The starting design was a 122-residue nanobody (VHH) with no dependable modelled position on its target, a YhbY family RNA-binding protein from Thermosphaera aggregans.

Target sequence: MDEEVRGEDFRERLKERRRGKVDIRIGKKGVTESLLEEVRRRLEKQGVVKVKVLKSARAEPGFNREEFAEEVARAVGGVLREVKGYTFIIVKKDR

Starting nanobody: QVQLQESGGGLVQAGGSLRLSCAASGNTSLILKTGWYRQAPGKERELVAGIYADGDTDYADSVKGRFTISRDNAKNTVYLQMNSLKPEDTAVYYCAVKLLRPGGSTRGYDYWGQGTQVTVSS

The predicted pose of the binder on its target:
Amino acid sequence: MDEEVRGEDFRERLKERRRGKVDIRIGKKGVTESLLEEVRRRLEKQGVVKVKVLKSARAEPGFNREEFAEEVARAVGGVLREVKGYTFIIVKKDR
Amino acid sequence: QVQLQESGGGLVQAGGSLRLSCAASGNTSLILKTGWYRQAPGKERELVAGIYADGDTDYADSVKGRFTISRDNAKNTVYLQMNSLKPEDTAVYYCAVKLLRPGGSTRGYDYWGQGTQVTVSS
């Protein structure tokens, strides 16, 4: 499958997430190994994943949404694409 | 929730080599970064080398080209290969880990080892 065809599929999936589609929510349990595995699976399968950090997960003083988003992206081997409010989009590194 | 065990320190002649090991146990799947720090008498603790969960590395300028940080995922162990050692490398070397969690700070490490002495004689 050539790069241009995959690029257009990726762009459409990215548009869906920018329009509001959220794939994963981080709640009271915080970051767990199973959550990171789920992020990795979605990245491999779709090339893009949108994560929302719920209020219950960000109650600690000093929460930094940009820093946290970058840390999650690193942990799953992806690239941080966008941070908007308490959501962020990670894409597969070949993108 | 993470325990760190350093090993590999000792006394070595200038120009020699040592390999430090940092074995991690406990809840290791959430480790974002493992770092080696050192502290010489009368000086502040300084970063020597770090390795992120994605494999990215960073190094202090004073050790670039001489030290290599690496990771053995099967053993949950991070290594610091120290070549071309100089008397100025004499210090207590500490392993530290930073966990991934909401509300975390980029300034802090969550767990530290007890340190291992490296002494480089001239």
């Amino acid at each position: 499958m050539d790069e241009e065809v995959r690029g257009e599929d990726f762009r459409e999936r990215l548009k869906e997430r920018r329009r509001g589609k959220v794939d994963i929510r981080i709640g009271k349990k915080g970051v767990t190994e199973s959550l990171l595995e789920e992020v990795r699976r979605r990245l491999e399968k779709q090339g893009v994943v949108k994560v929302k950090v719920l209020k219950s997960a960000r109650a600690e003083p000093g929460f930094n949404r940009e820093e946290f988003a970058e840390e999650v992206a690193r942990a799953v081997g992806g690239v941080l694409r966008e941070v908007k409010g308490y959501t962020f989009i990670i894409v597969k590194k070949d993108r | 929730q993470v325990q760190l065990q350093e090993s590999g320190g000792g006394l070595v002649q200038a120009g020699g080599s040592l390999r430090l090991s940092c074995a991690a146990s406990g809840n290791t799947s959430l480790i974002l970064k493992t770092g080696w720090y050192r502290q010489a008498p009368g000086k502040e603790r300084e970063l020597v080398a770090g390795i992120y969960a994605d494999g990215d590395t960073d190094y202090a300028d004073s050790v670039k080209g001489r030290f290599t940080i690496s990771r053995d995922n099967a053993k949950n162990t991070v290594y610091l290969q120290m070549n071309s050692l100089k008397p100025e490398d004499t210090a207590v070397y500490y392993c530290a880990v930073k966990l991934l969690r909401p509300g975390g700070s980029t300034r802090g490490y969550d767990y530290w080892g007890q340190g291992t002495q490296v002494t480089v004689s001239s």

All structures and binding effects here are computed estimates that only experiments could confirm. Residues are numbered sequentially along each chain, not by an antibody scheme. Each mutant was made from, and compared with, the best design so far, called the template.

Under S29->A + L100->V, predicted affinity for the target rose sharply. The nanobody now had a defined pose, with A29 in CDR1 against the target's E33 and V100 in CDR3 against the target's V31, E71 and V72. A compact hydrophobic side chain plausibly suited that partly nonpolar patch, though either substitution could have driven the gain. This mutant became the template.

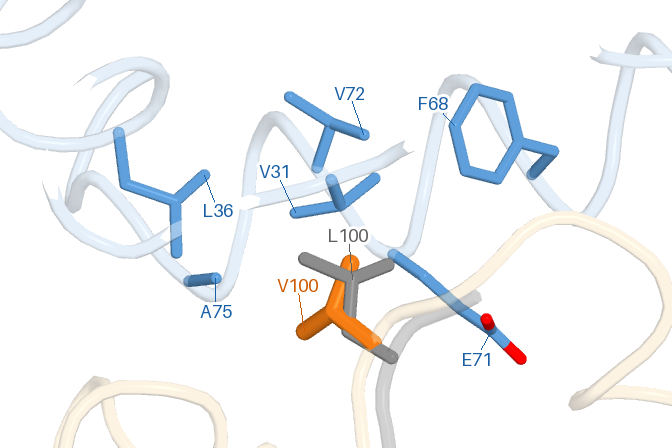
L100->V among the target's V31, E71 and V72, with the old side chain gray, the new one orange and target residues blue. Each close-up shows one of several predicted models, with close polar atoms joined by dashes; the text follows the consensus of the predictions, so the two can differ.

The L32->Y + G104->T mutant outperformed the template in predicted binding. In CDR1, leucine had lain against the target's E71, and the larger tyrosine reached R74 on the same helix as well. In CDR3, glycine had grazed E71, whereas threonine rested on the target's G62. The binder's R101 and G103 gained backbone hydrogen bonds to E71 and N64 respectively, its S105 switched its hydrogen bond from E67 to N64, and its K98 lost a salt bridge to E71. Both substitutions were carried forward.

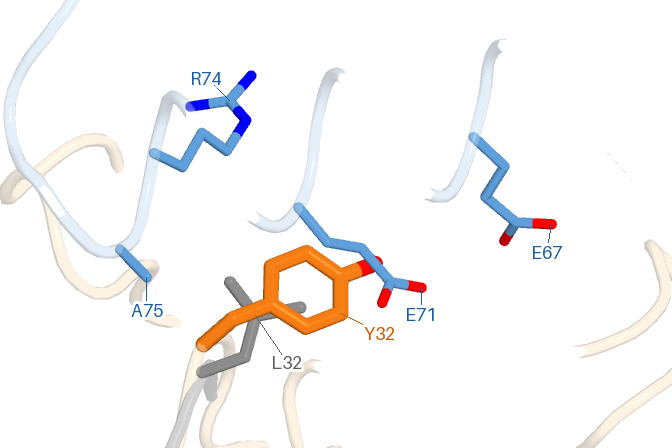
L32->Y beside the target's E71 and R74.

Y32->K + D54->E vs. the template: predicted to be much weaker. No reliable pose remained. Y32 had covered the target's E71 and R74, while D54 in CDR2 had formed salt bridges with R74 and K93. Lysine may have been repelled by R74, or glutamate may have held the same charge too far out.

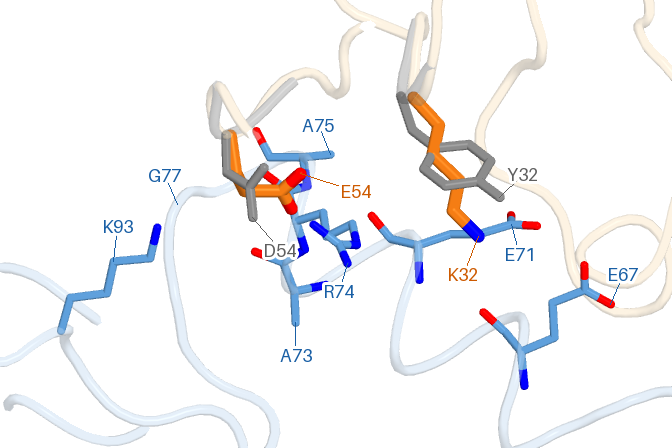
D54->E and Y32->K laid onto the template's pose, near the target's E71, R74 and K93.

Predicted binding under A29->T + P102->Y + G103->Y was severely impaired, and the model could not place the binder with confidence. A29 had touched the target's E33, P102 had sat on F63 and F68, and G103 had made a backbone hydrogen bond with N64. Adjacent tyrosines may have been too bulky for the CDR3 tip, but no substitution was tested alone.

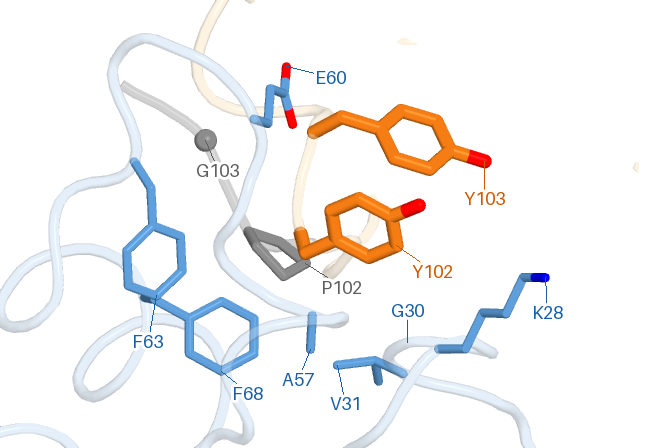
P102->Y and G103->Y near the target's A57, F63 and F68.

Under Y52->Q + S105->N, computed affinity fell steeply and the pose became uncertain. Y52 in CDR2 had lain against the target's R74, and S105 had hydrogen-bonded to N64. Glutamine lacks the flat ring that suits an arginine, and asparagine can hydrogen-bond but with a different reach from serine. Either difference could have mattered.

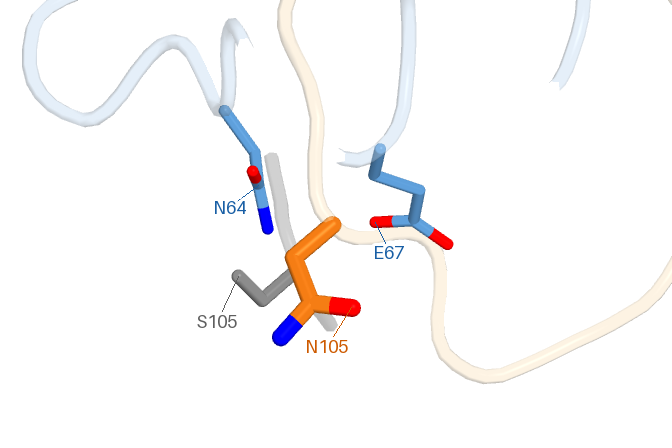
S105->N laid onto the template's pose, beside the target's N64 and E67.

The Y32->L + Y52->T + V100->W mutant fell far short of the template in predicted binding and had no settled pose. It removed both tyrosines that had contacted the target's R74. It also put the largest side chain where valine had fitted against the target's V31, E71 and V72, so lost packing and crowding were both plausible causes.

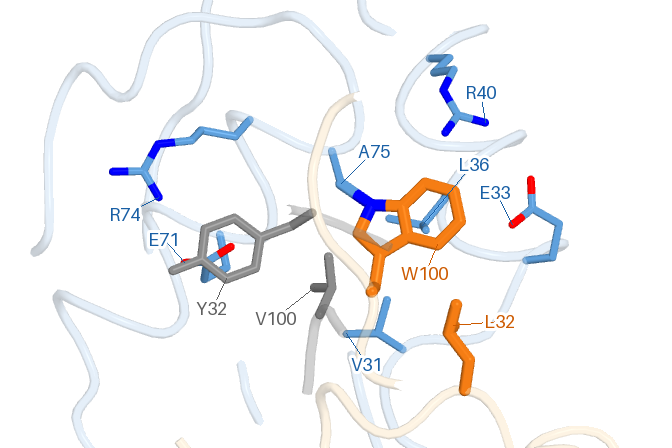
V100->W and Y32->L near the target's V31, L36, E71 and R74.

A29->V + T104->A vs. the template: weaker, by prediction. Valine kept alanine's contact with the target's E33, but A104 only brushed P61 and G62, where threonine had rested against G62. The binder's P102 gained contact with A57, while the hydrogen bonds from R101 to E71 and from G103 and S105 to N64 disappeared. This suggested a less securely seated CDR3.

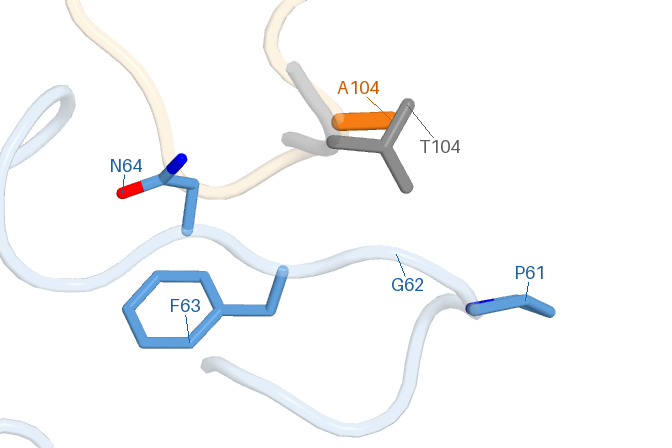
T104->A beside the target's P61, G62 and N64.

Modelled binding under Y32->L + P102->S was greatly reduced. Leucine still lay on the target's E71 and R74 and added A75, but serine only skimmed A57, F63 and F68, where proline had packed on the two phenylalanines. The binder also lost T104's contact with G62 and the hydrogen bonds from R101 to E71 and from S105 to N64. Leaving the aromatic patch poorly covered seemed the likelier cause, though this was not isolated.

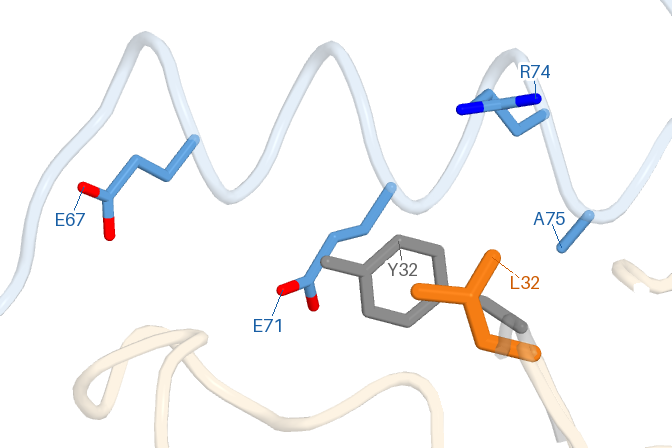
Y32->L beside the target's E71, R74 and A75.

Under L30->D + D54->E, predicted affinity dropped a long way, leaving no trustworthy pose. L30 in CDR1 had nestled against the target's V31, T32 and L36, a largely nonpolar spot close to the acidic E33 that would be expected to disfavor aspartate. D54->E again altered the salt-bridge partner of R74 and K93, and again its own effect could not be separated.

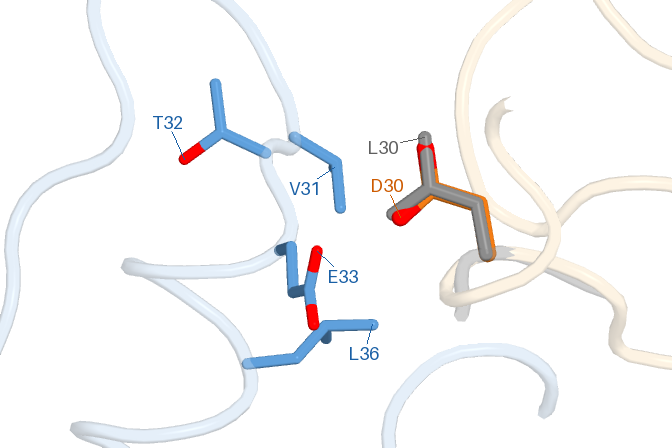
L30->D laid onto the template's pose, among the target's V31, T32, E33 and L36.

The Y32->L + R101->G mutant underperformed the template in computed binding. Leucine kept the target's E71 but lost R74. G101 only grazed F68 and E71, without the backbone hydrogen bond that arginine had made to E71, and the bonds from the binder's G103 and S105 to N64 also went. Glycine's flexibility may have loosened the loop.

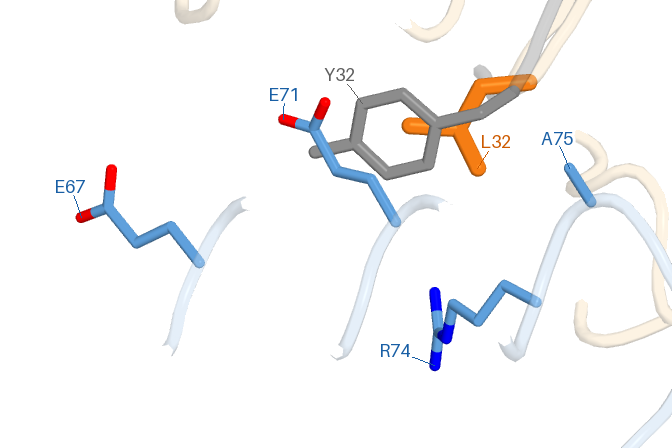
Y32->L near the target's E67, E71 and R74.

Y52->D + T104->Q vs. the template: far weaker in the prediction, with no convincing pose. Aspartate offered the target's R74 an opposite charge but gave up the ring that had packed against it. Glutamine put a longer, more flexible side chain where threonine had met G62. Whichever mattered more, the extra negative charge did not rescue the pair.

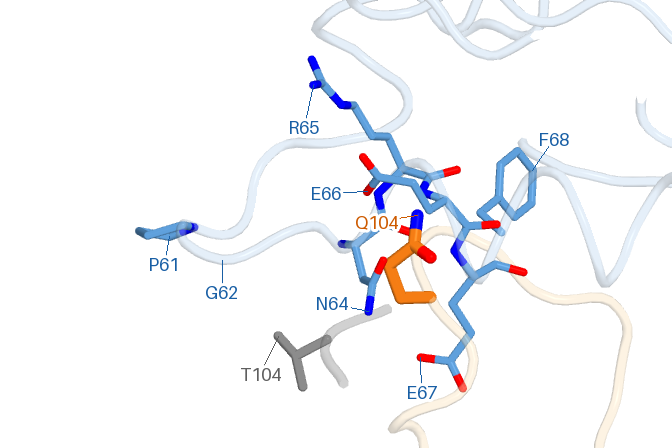
T104->Q laid onto the template's pose, near the target's P61, G62 and N64.

Predicted binding under I31->V + Y32->S + L99->Q was improved. The binder's position 31 made no steady contact before or after, and position 99 in CDR3 remained barely in reach of the target's E71. Serine kept tyrosine's contact with E71 but lost R74, and R101 lost its backbone hydrogen bond to E71. These contacts did not explain the gain. The triple mutant became the template.

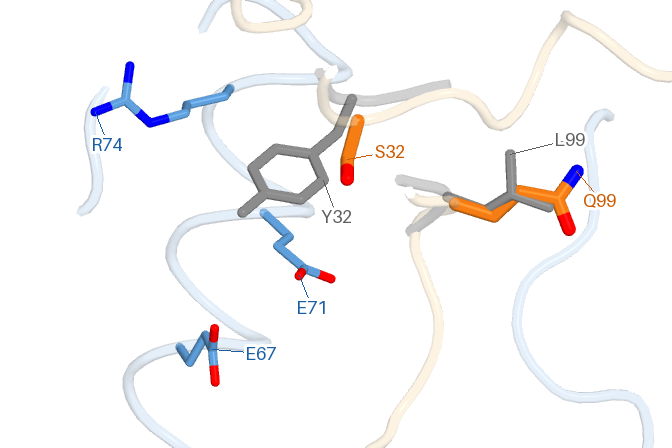
Y32->S and L99->Q near the target's E67, E71 and R74.

Under L30->I + Q99->R + S105->R, modelled affinity went down heavily. Leucine had packed on the target's T32 and L36, whereas isoleucine only brushed these and E33, perhaps because it branches closer to the backbone. R99 left the edge of E71 and hydrogen-bonded to the backbone of the target's V31. R105 lay against N64 without serine's hydrogen bond. The new bond evidently did not offset the other changes.

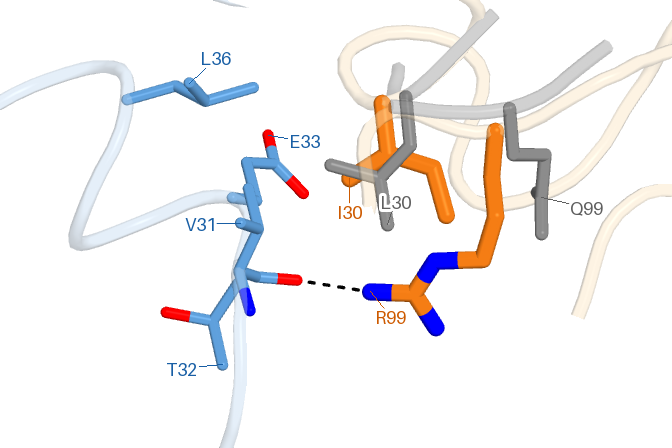
L30->I and Q99->R near the target's V31, T32, E33 and L36.

The A29->I + S105->G mutant trailed the template badly in predicted binding. Isoleucine touched the target's E33 just as alanine had, so its extra bulk found no new partner. Glycine, lacking serine's hydroxyl, lost the hydrogen bond to N64 and only skimmed G62, N64 and E67. That was the clearest change in contacts, though not necessarily the whole cause.

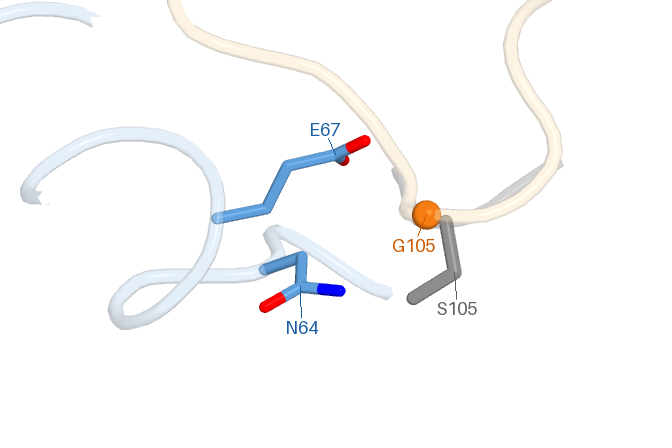
S105->G beside the target's N64 and E67.

P102->I + G103->F vs. the template: computed to be much weaker, without a dependable pose. Proline had covered the target's F63 and F68, and glycine's backbone had bonded with N64. Both replacements were hydrophobic, like the phenylalanines, so loop shape or crowding may have been the difficulty.

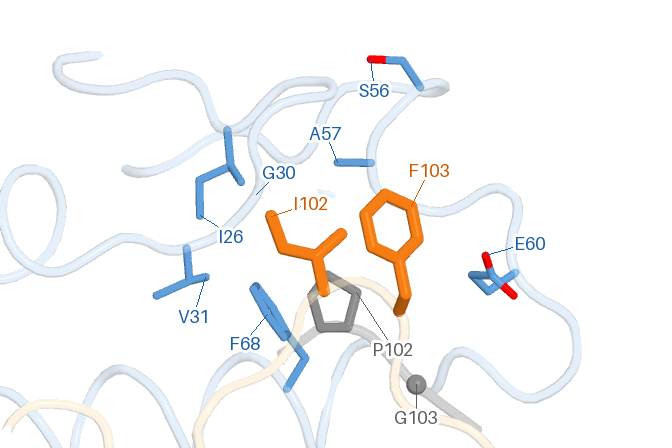
P102->I and G103->F near the target's I26, V31, A57 and F68.

Expected binding under D56->W + Q99->Y was strongly impaired, and the binder no longer docked consistently. D56 in CDR2 had formed a salt bridge with the target's R74, which tryptophan cannot do. Q99 had hardly touched E71, so the lost charge pair was the more obvious explanation, although tyrosine's bulk could have contributed.

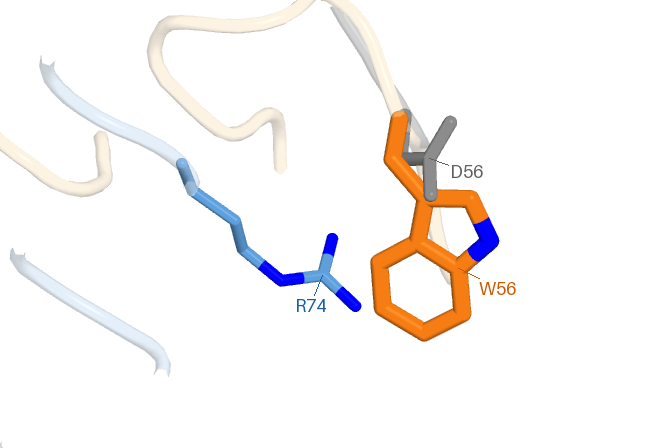
D56->W beside the target's R74.

Under S32->Y + G103->L, predicted affinity went up. The pose shifted, and tyrosine spanned the target's E71, R74 and A75, where serine had met only E71. Position 103 traded its backbone bond with N64 for leucine packing against the target's G30, V53, A57, F63 and F68. The binder's P102 left the two phenylalanines, V100 reached F68, and D54 and D56 gained salt bridges to K93, though D54 stopped packing on R74. Leucine appeared to fill a hydrophobic pocket that proline had only partly covered, but tyrosine may have shared the credit. Both substitutions entered the template.

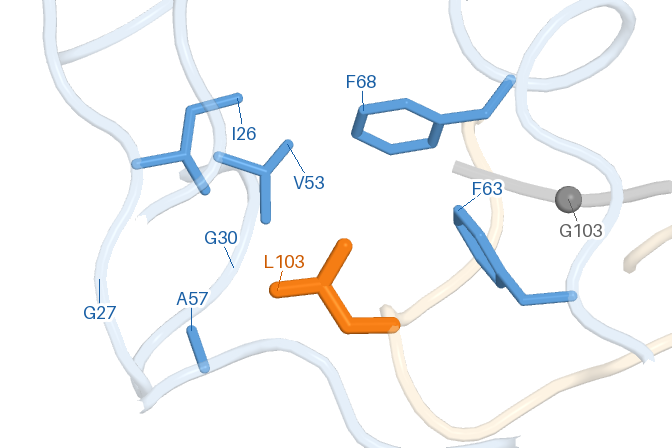
G103->L, with the old binder laid onto the new pose, among the target's G30, V53, A57, F63 and F68.

The Y32->H + D54->R mutant's predicted binding was far below the template's, and its pose was unresolved. Histidine offered a smaller, more polar ring where tyrosine had covered the target's E71, R74 and A75. D54 had rested on G77 and paired with K93, so arginine probably turned an attraction into a repulsion.

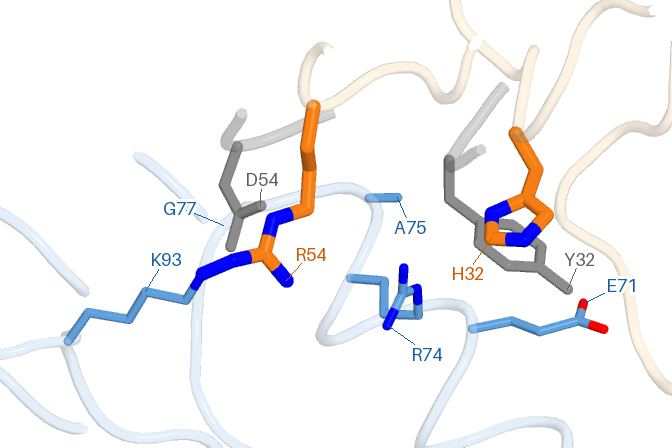
D54->R and Y32->H near the target's E71, R74, G77 and K93.

The best design overall was therefore the template produced by S32->Y + G103->L. It had a confidently modelled interface and was predicted to bind far better than the start, from which it differed by S29->A + I31->V + L32->Y + L99->Q + L100->V + G103->L + G104->T.

Final nanobody: QVQLQESGGGLVQAGGSLRLSCAASGNTALVYKTGWYRQAPGKERELVAGIYADGDTDYADSVKGRFTISRDNAKNTVYLQMNSLKPEDTAVYYCAVKQVRPLTSTRGYDYWGQGTQVTVSS

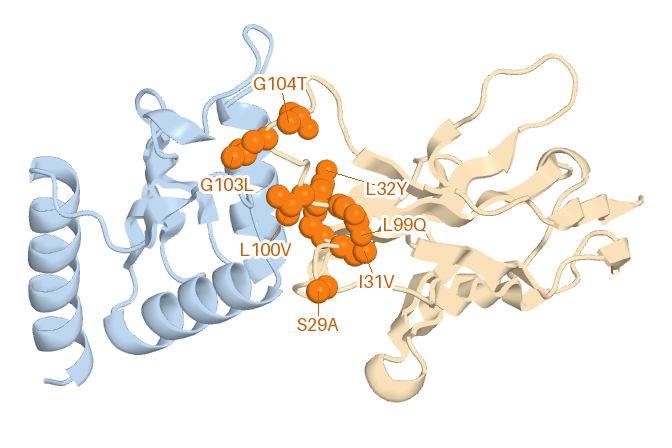
The whole final complex, with the target pale blue, the binder pale orange and side chains that differ from the start as orange spheres.

Taken together, the predictions favored a binder that set medium-sized hydrophobic side chains into the target's nonpolar patches and matched the charges around them. In CDR3, V100 met the target's V31, F68, E71 and V72, and L103 occupied the pocket bounded by V53, A57, F63 and F68. Between them, R101 formed salt bridges with the target's E67 and E71, while T106 rested on G62. In CDR1, a small A29 sufficed at the target's E33, and L30 packed on the target's V31, T32 and L36. The binder's Y32 and Y52 lay against R74, although serine was also tolerated at 32. In CDR2, A53 touched the target's A75, D54 paired with K93, and D56 paired with both R74 and K93.

The predictions disfavored mutants that put aromatic residues at binder positions 100, 102 or 103, enlarged A29, or replaced L30, Y52, R101, P102 or S105. They also disfavored those that lengthened, removed or reversed the acidic side chains of CDR2. Every substitution was tested alongside others, so these preferences were inferred from combinations and do not establish the effect of any single residue.